User: The target is a probable DNA alkylation repair enzyme from the Bathymodiolus heckerae thiotrophic gill symbiont: MVYQYQAGNQHEVFNYYINNLQAVNNWDLVDYSTPQIIGNYLFNYPAQLPILDDWGTSSNLWHRRIAIVSTFAFIKQANFEPTLRIGKLLLNDKEDLIHKALGWMLREIYKKNSNVCVAFLQENYAQLPRTTLRYAIERMQEDERLRYLKGVF

The starting design is a 65-residue minibinder: HHHHLSPEERARRERNAREFEQLARQLMDLMREAKRKGKAYVRNNPELRRRFKRIVRRMAEIMRQ

Predicted structure:
């Protein structure tokens, strides 16, 4: 891979980070650092974005969580497409940590653009894990939140 | 390409690159320490966790420039 400018250290850091992340073995540090390191790297090198799809379908729980959490960097820039694409890959995931991570990202989308979050919830309602739904709607007013819990939106 | 950068812009990019490299080494050292010491040590060491987050935040600031 050839850099277009003097950012060669970003590729080295990215590779070191992803190869050693499991050794950190602390979800607070992983959740904090993933959008910062992976997310900003992918924002600068969008040709590498397909790695998120590979991670989102991985048998490795760490990979699936970092796939969705790294998309937070894009949410902060009001680009929701990576989150929605990877979120669809994770709808049938069985791990509580994945249900919570997806719900967290959907809540962040709600804060930025509630219509985008709501459209995703409505389109995928039958497949959404209940924990994901509860996390995603946490910022709704009570009457709206209850409608989504009941599925009568 | 850098051939249209002002001297001031080139100097800033060089400083940022050196700082990023230093931060990267610090991050790698912390990740090795976390691996060697184990999960309980990391969980019970808020200073290590604060240093990790501080390094990561500054690296991300540079990456966004």
């Amino acid at each position: 891979m050839v850099y277009q400018y003097q950012a060669g250290n970003q590729h080295e850091v990215f590779n070191y980070y992803i190869n050693n992340l499991q050794a950190v073995n602390n979800w607070d540090l992983v959740d904090y650092s993933t959008p910062q390191i992976i997310g900003n790297y992918l924002f600068n090198y969008p040709a590498q974005l397909p790695i998120l799809d590979d991670w989102g379908t991985s048998s490795n729980l760490w990979h699936r969580r970092i796939a969705i959490v790294s998309t937070f960097a894009f949410i902060k820039q009001a680009n929701f497409e990576p989150t929605l694409r990877i979120g669809k890959l994770l709808l049938n995931d069985k791990e509580d940590l994945i249900h919570k991570a997806l719900g967290w990202m959907l809540r962040e989308i709600y804060k930025k653009n509630s219509n985008v979050c709501v459209a995703f919830l409505q389109e995928n309602y039958a497949q959404l894990p209940r924990t994901t739904l509860r996390y995603a709607i946490e910022r709704m007013q009570e009457d709206e939140r209850l409608r989504y819990l009941k599925g009568v939106f | 390409h850098h051939h249209h950068l002002s001297p001031e812009e080139r100097a800033r990019r060089e400083r940022n690159a050196r700082e990023f490299e230093q931060l990267a080494r610090q991050l790698m050292d912390l990740m090795r320490e976390a691996k060697r010491k184990g999960k309980a040590y990391v969980r019970n060491n808020p200073e290590l966790r604060r240093r990790f987050k501080r390094i990561v935040r500054r690296m991300a600031e540079i990456m966004r420039q």

How does it sit?

Reply: The binder's first helix lies along target N9, V13, Y16 and their neighbors, and its second touches target N25 and N26. Its third runs from target D28 to N44, with binder K53 forming a salt bridge to D28 and binder R64 a hydrogen bond to Q36. All structures and binding effects here come from computation rather than experiment.

User: What does F20L+M28G+K35R+V42L do to the binder?

Reply: Predicted binding is weaker. Binder L20 no longer reaches target N9, and G28, with no side chain, loses target E12 and only grazes Y16. The salt bridge to target D28 passes from binder K53 to R49. Lost packing along the first helix may contribute, but these edits cannot be separated.

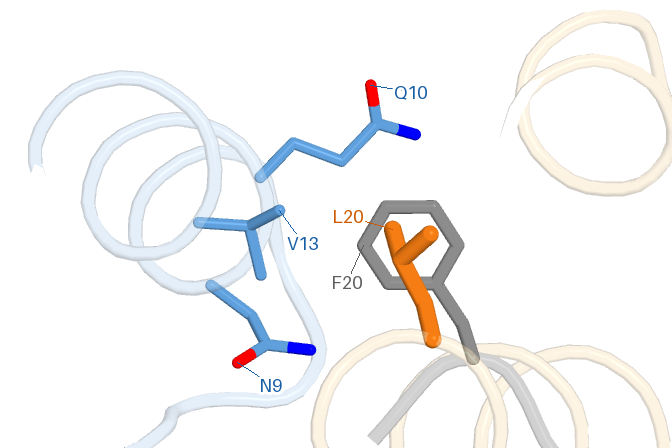
F20L beside target N9, Q10 and V13, with the old side chain gray, the new one orange and target residues blue. Here and below, any dashes link polar atoms that lie close in one sampled model; a bond that most other predictions lack is treated as absent in the text.

User: What about K39R?

Reply: Predicted binding is essentially unchanged. Either long, positive side chain rests against target N25, so the two seem interchangeable here. The starting design remains the parent sequence, on which the next candidate is built.

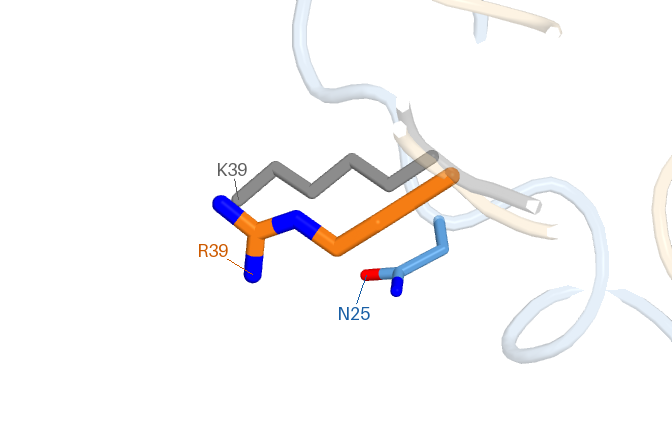
K39R with target N25.

User: And E21R+R64K?

Reply: This is a large predicted loss. Binder position 21 only brushes target N9, before and after. K64 still lies against target N40 but lacks the hydrogen bond to Q36, which arginine's longer reach may allow. The charge reversal at 21 could also contribute.

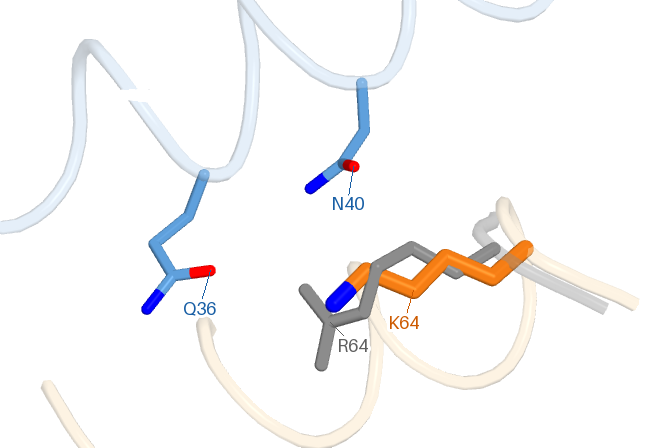
R64K with target Q36 and N40.

User: How does E21K+K35R+R49L+M63E fare?

Reply: It is expected to be a much weaker binder. No reliable binding arrangement emerges, so the new contacts are unknown. In the parent sequence, M63 nestles among target Q10, N40 and Y41. A charged glutamate might suit that spot poorly, though no edit is isolated.

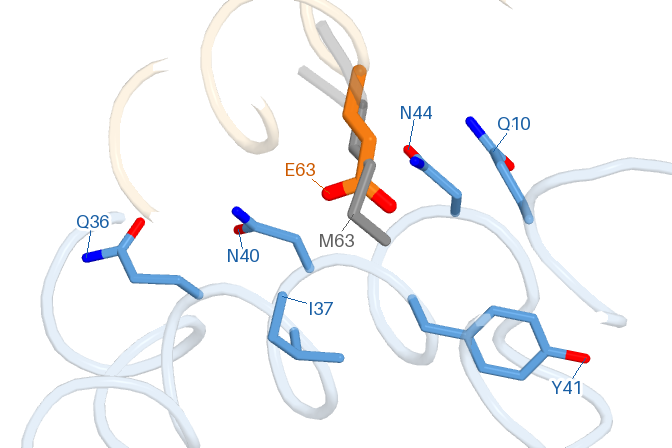
M63E with target Q10, Q36, I37, N40, Y41 and N44.

User: What happens with K53N?

Reply: The predicted effect is strongly negative. Binder K53 pairs its charge with target D28 and lays its carbon chain against L29 and Y32. Short, neutral asparagine keeps only Y32. A new hydrogen bond from binder R57 to target Y32 apparently cannot compensate.

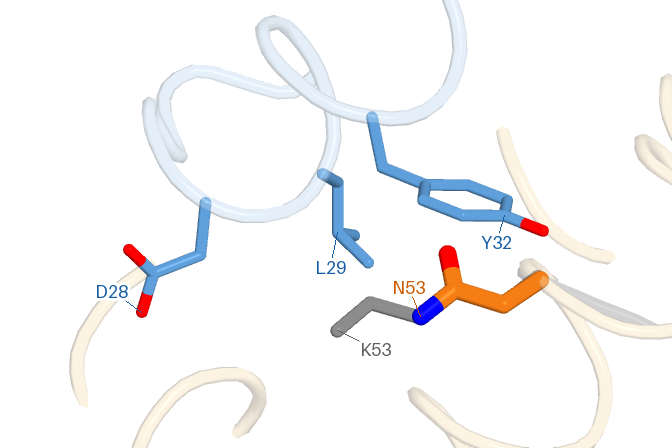
K53N with target D28, L29 and Y32.

User: And E21P+L27N?

Reply: Predicted binding is much weaker. Binder P21 now meets target Y5 and N9, and N27 hydrogen-bonds to target Y17, so the added contacts do not explain the result. Proline lacks the backbone hydrogen a helix needs, and asparagine favors helices less than leucine, so the first helix may suffer.

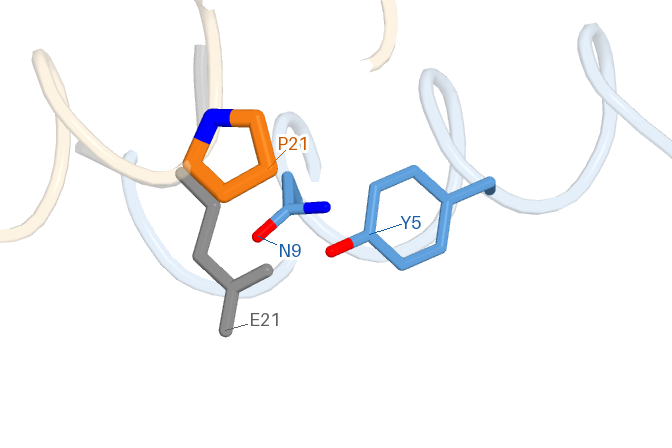
E21P with target Y5 and N9.

User: What about K35R+F52L?

Reply: The candidate shows a large predicted loss, and its placement on the target is uncertain. In the parent sequence, K35 touches target A23 while F52 covers target L29 and S33. Leucine may fill less of that space than the aromatic ring, but K35R could share the blame.

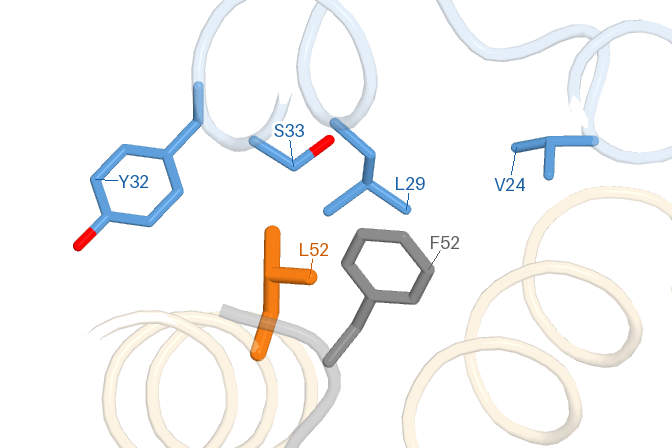
F52L with target V24, L29, Y32 and S33.

User: How about R32K+R49V?

Reply: The predicted effect is negative. Binder position 32 still only skims target Y16, and V49 keeps the contact with target L29. However, the unedited binder K53 loses both L29 and its salt bridge to target D28, suggesting an indirect cost.

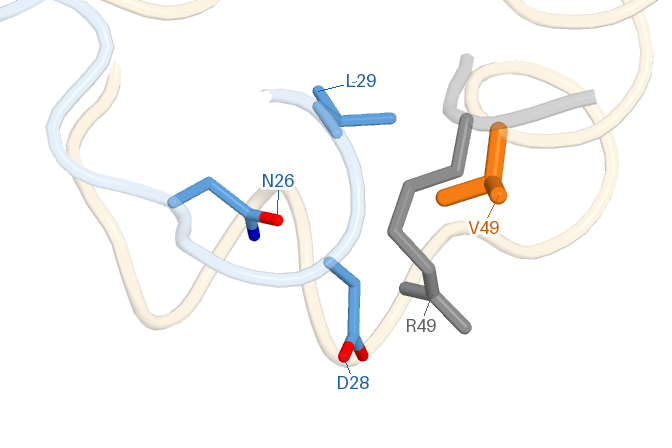
R49V with target N26, D28 and L29.

User: What does K53R do?

Reply: Predicted binding is weaker. Arginine keeps the positive charge and the packing against target L29 and Y32, yet the salt bridge to D28 disappears. Binder R13 picks up target Y5 elsewhere. Together with K53N, this suggests that the site needs lysine's geometry as well as its charge.

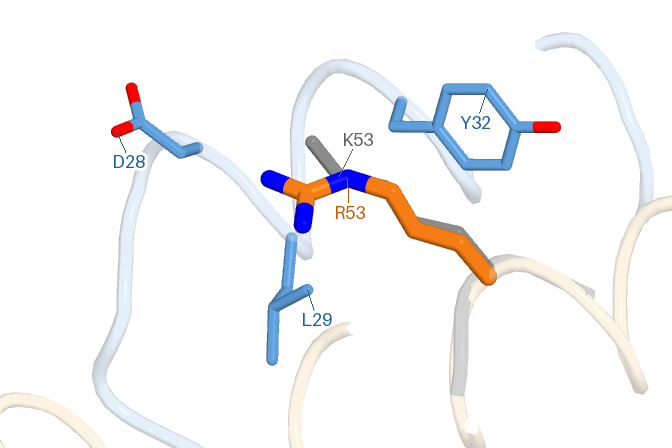
K53R with target D28, L29 and Y32.

User: And M28R+R57K?

Reply: This is a predicted gain, and the candidate becomes the parent sequence. Binder R28 stays against target Y16, though methionine's contact with E12 and the backbone hydrogen bond to Y16 drop out. Position 57 remains at the fringe of target Y32. Arginine can interact favorably with aromatic rings, but the contacts do not explain the gain or assign it to either edit.

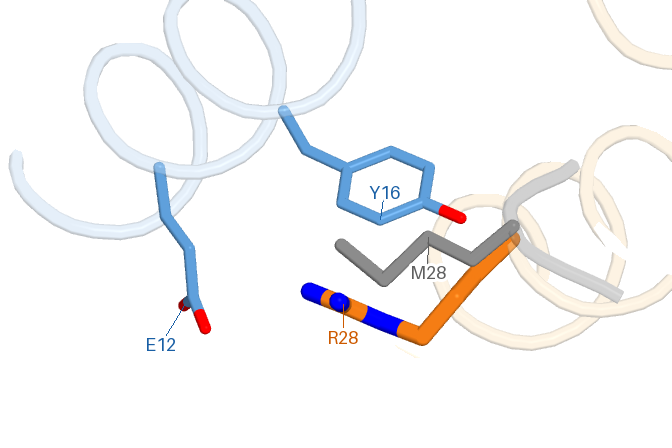
M28R with target E12 and Y16.

User: What comes of K35A+V42M+K57I+A60T?

Reply: Predicted binding is far weaker, with no dependable model of the complex. In the parent sequence these positions lie by target A23, N26, Y32 and Q36, respectively. Threonine might crowd Q36 where alanine fits, but any of the edits could be responsible.

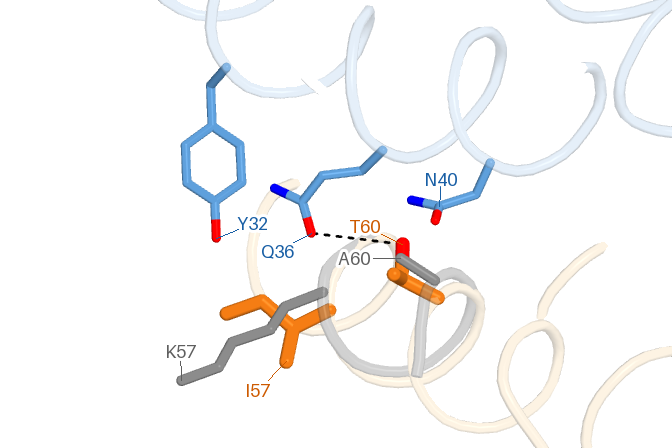
A60T and K57I with target Y32, Q36 and N40.

User: What about V56T?

Reply: The predicted effect is positive, so T56 joins the parent sequence. Threonine resembles valine with a hydroxyl in place of a methyl group. It keeps target S33 and I37 and releases Y32 and Q36, while binder A34 settles against target V24. A partly polar side chain may suit the neighborhood of S33, although no new hydrogen bond appears.

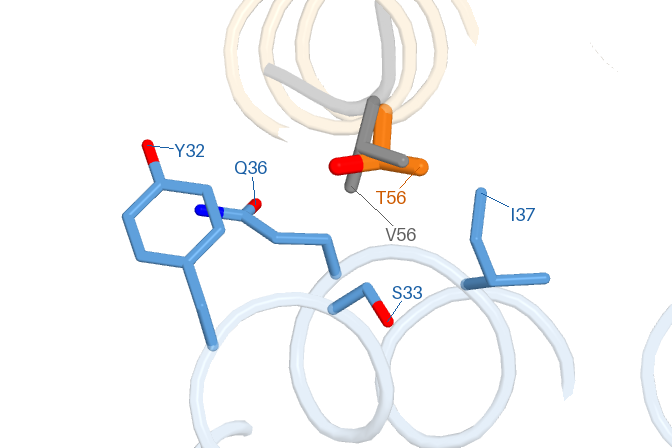
V56T with target Y32, S33, Q36 and I37.

User: And E21K+D29A+R32E+A60G?

Reply: This candidate is expected to be a stronger binder, and all its edits enter the parent sequence. Binder E32 hydrogen-bonds to target Y16, which arginine only grazed. G60 lightly touches target Q36 and N40, and binder M63 gains target I37, perhaps because the helix can sit closer. K21 stays marginal to target N9, and A29 has no lasting contact. The credit belongs to the set.

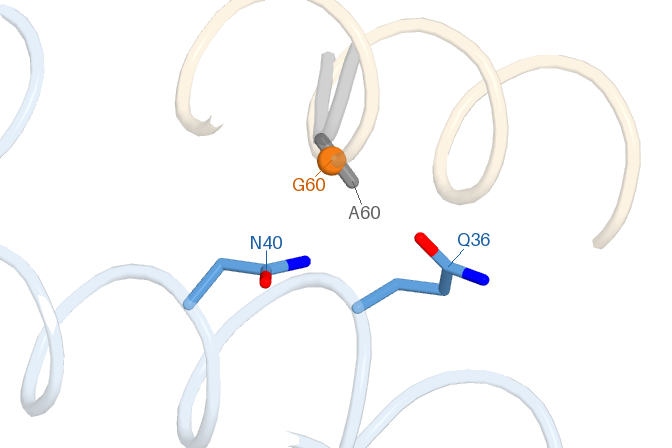
A60G with target Q36 and N40.

User: How does R64F fare?

Reply: It gives a predicted loss. The ring keeps target N40 and reaches F43 and Q77, but cannot hydrogen-bond to Q36. Binder G60 gains a backbone hydrogen bond to target N40, while binder M31 loses target L21. Arginine's polar link seems to be worth more than the wider packing.

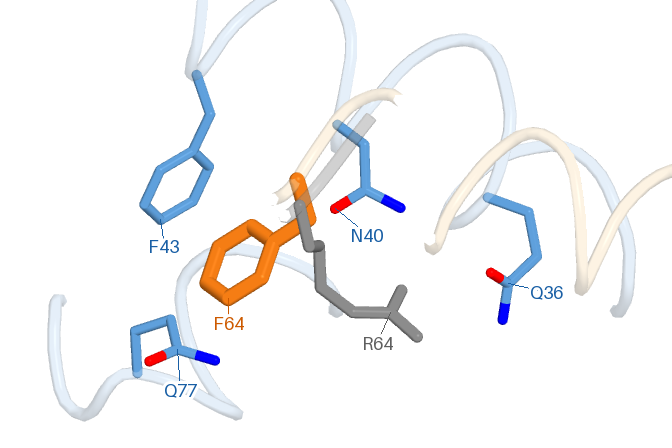
R64F with target Q36, N40, F43 and Q77.

User: What about M31W?

Reply: Predicted binding is weaker. Tryptophan keeps methionine's contacts with target Y16, Y17, N20, L21 and V24, and adds a hydrogen bond to the N20 backbone. Yet binder A34 loses target V24 and binder K35 loses its packing on N20. The bulky ring may push its neighbors away where flexible methionine fits.

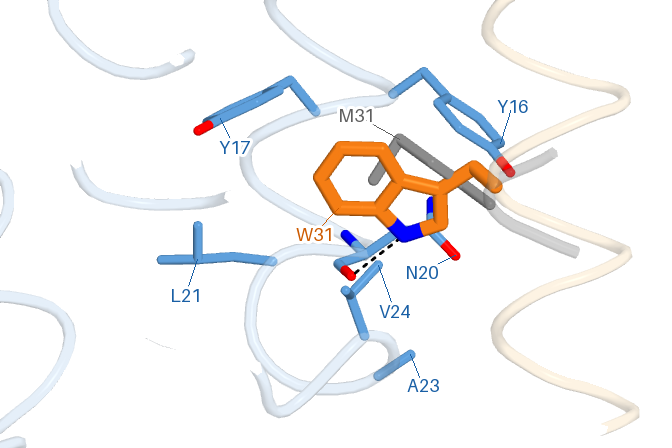
M31W with target Y16, Y17, N20, L21, A23 and V24.

User: And H2A+R43K?

Reply: The predicted effect is about neutral, and the parent sequence stays. Binder A2 gives up histidine's contact with target Y3, and position 43 still only brushes target N26. Both positions appear peripheral.

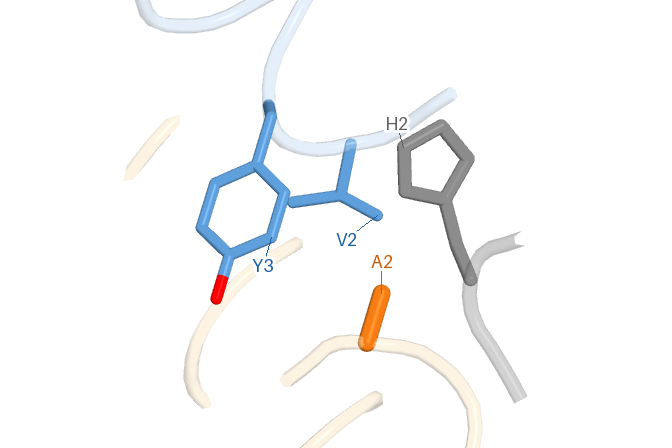
H2A with target V2 and Y3.

User: What does L5T+R28E+E61I+R64K do?

Reply: The predicted effect is negative. Binder T5 loosens from target Y3, and I61 loses a faint contact with Q36. E28 stays against target Y16 without the backbone hydrogen bond that R28 makes in the current parent sequence. K64 again lacks the bond to target Q36, consistent with a preference for arginine, though the causes are mixed.

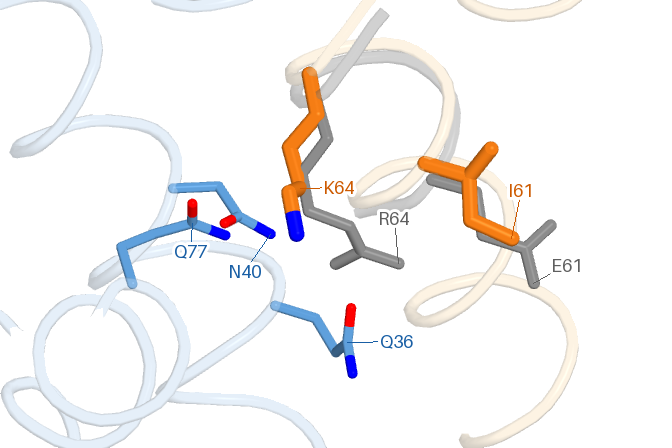
R64K and E61I with target Q36, N40 and Q77.

User: How about A17Q?

Reply: Predicted binding stays about level, and the edit is not kept. Binder A17 touches target Y5, whereas glutamine finds no consistent partner, so that contact probably contributes little.

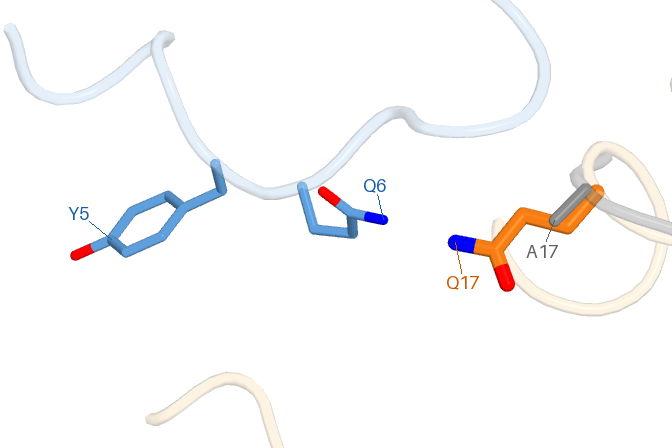
A17Q with target Y5 and Q6.

User: And L5Y+K35E+V42I+R64K?

Reply: It is expected to be a much weaker binder. The binder's new tyrosine loses target Y3, and I42 shifts from target N26 to L29. Binder K35 hydrogen-bonds to target N20 in the parent sequence, but E35 only grazes Q22 and A23. The bonds from binder 64 to target Q36 and binder E32 to target Y16 also vanish. A new salt bridge from binder R49 to target D28 apparently cannot offset these scattered losses.

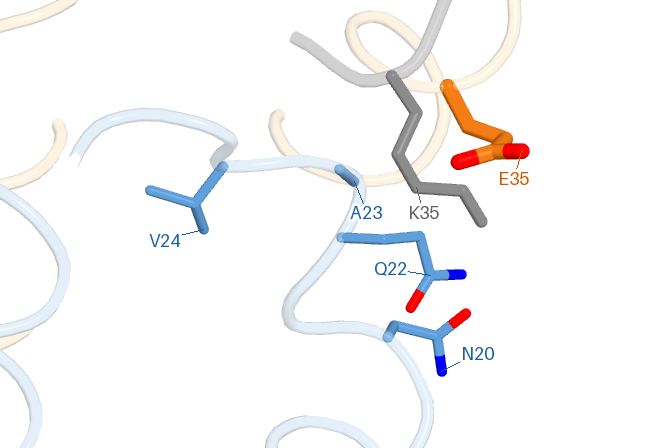
K35E with target N20, Q22, A23 and V24.

User: Which design comes out best overall?

Reply: The best carries M28R+R57K, V56T and E21K+D29A+R32E+A60G. Its predicted binding is much stronger than the starting design's, and its interface is modelled with confidence.

Its sequence is: HHHHLSPEERARRERNAREFKQLARQLRALMEEAKRKGKAYVRNNPELRRRFKRITKRMGEIMRQ

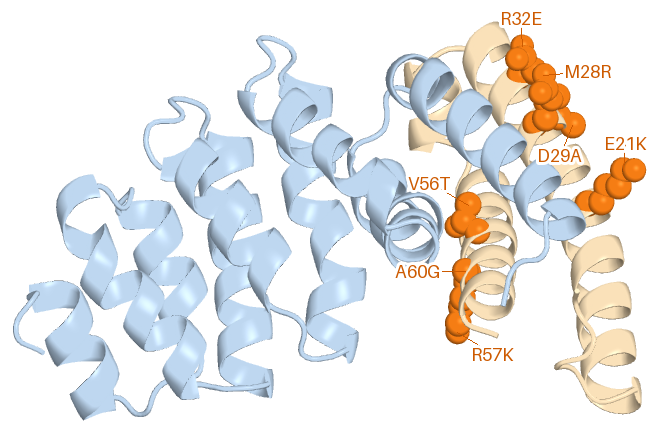
The whole final complex, with the target pale blue, the binder pale orange and side chains that differ from the start as orange spheres.

User: What does this target want from a binder?

Reply: On the binder's first helix, the predictions favor flexible M31 against target Y16, Y17, N20, L21 and V24. On the third, they favor K53 pairing with target D28, small and partly polar T56 by target S33 and I37, and R64 hydrogen-bonding to target Q36. Single edits support each of these choices.

With less certainty, since the evidence comes from combined edits, they favor binder R28 and E32 around target Y16, K35 by target N20, and glycine at 60. The same holds for the binder's hydrophobic contacts: F20 on target V13, F52 on L29, and M63 by I37 and Y41. Binder positions 2, 17, 39 and 43 tolerate the substitutions tried.

The predictions argue against replacing K53, even with arginine, and against bulky rings at binder 31 or 64. Proline within the first helix and negative charge at 35 or 63 are also suspect. Added contacts alone are a poor guide, because predicted binding can weaken when they displace existing packing or polar bonds.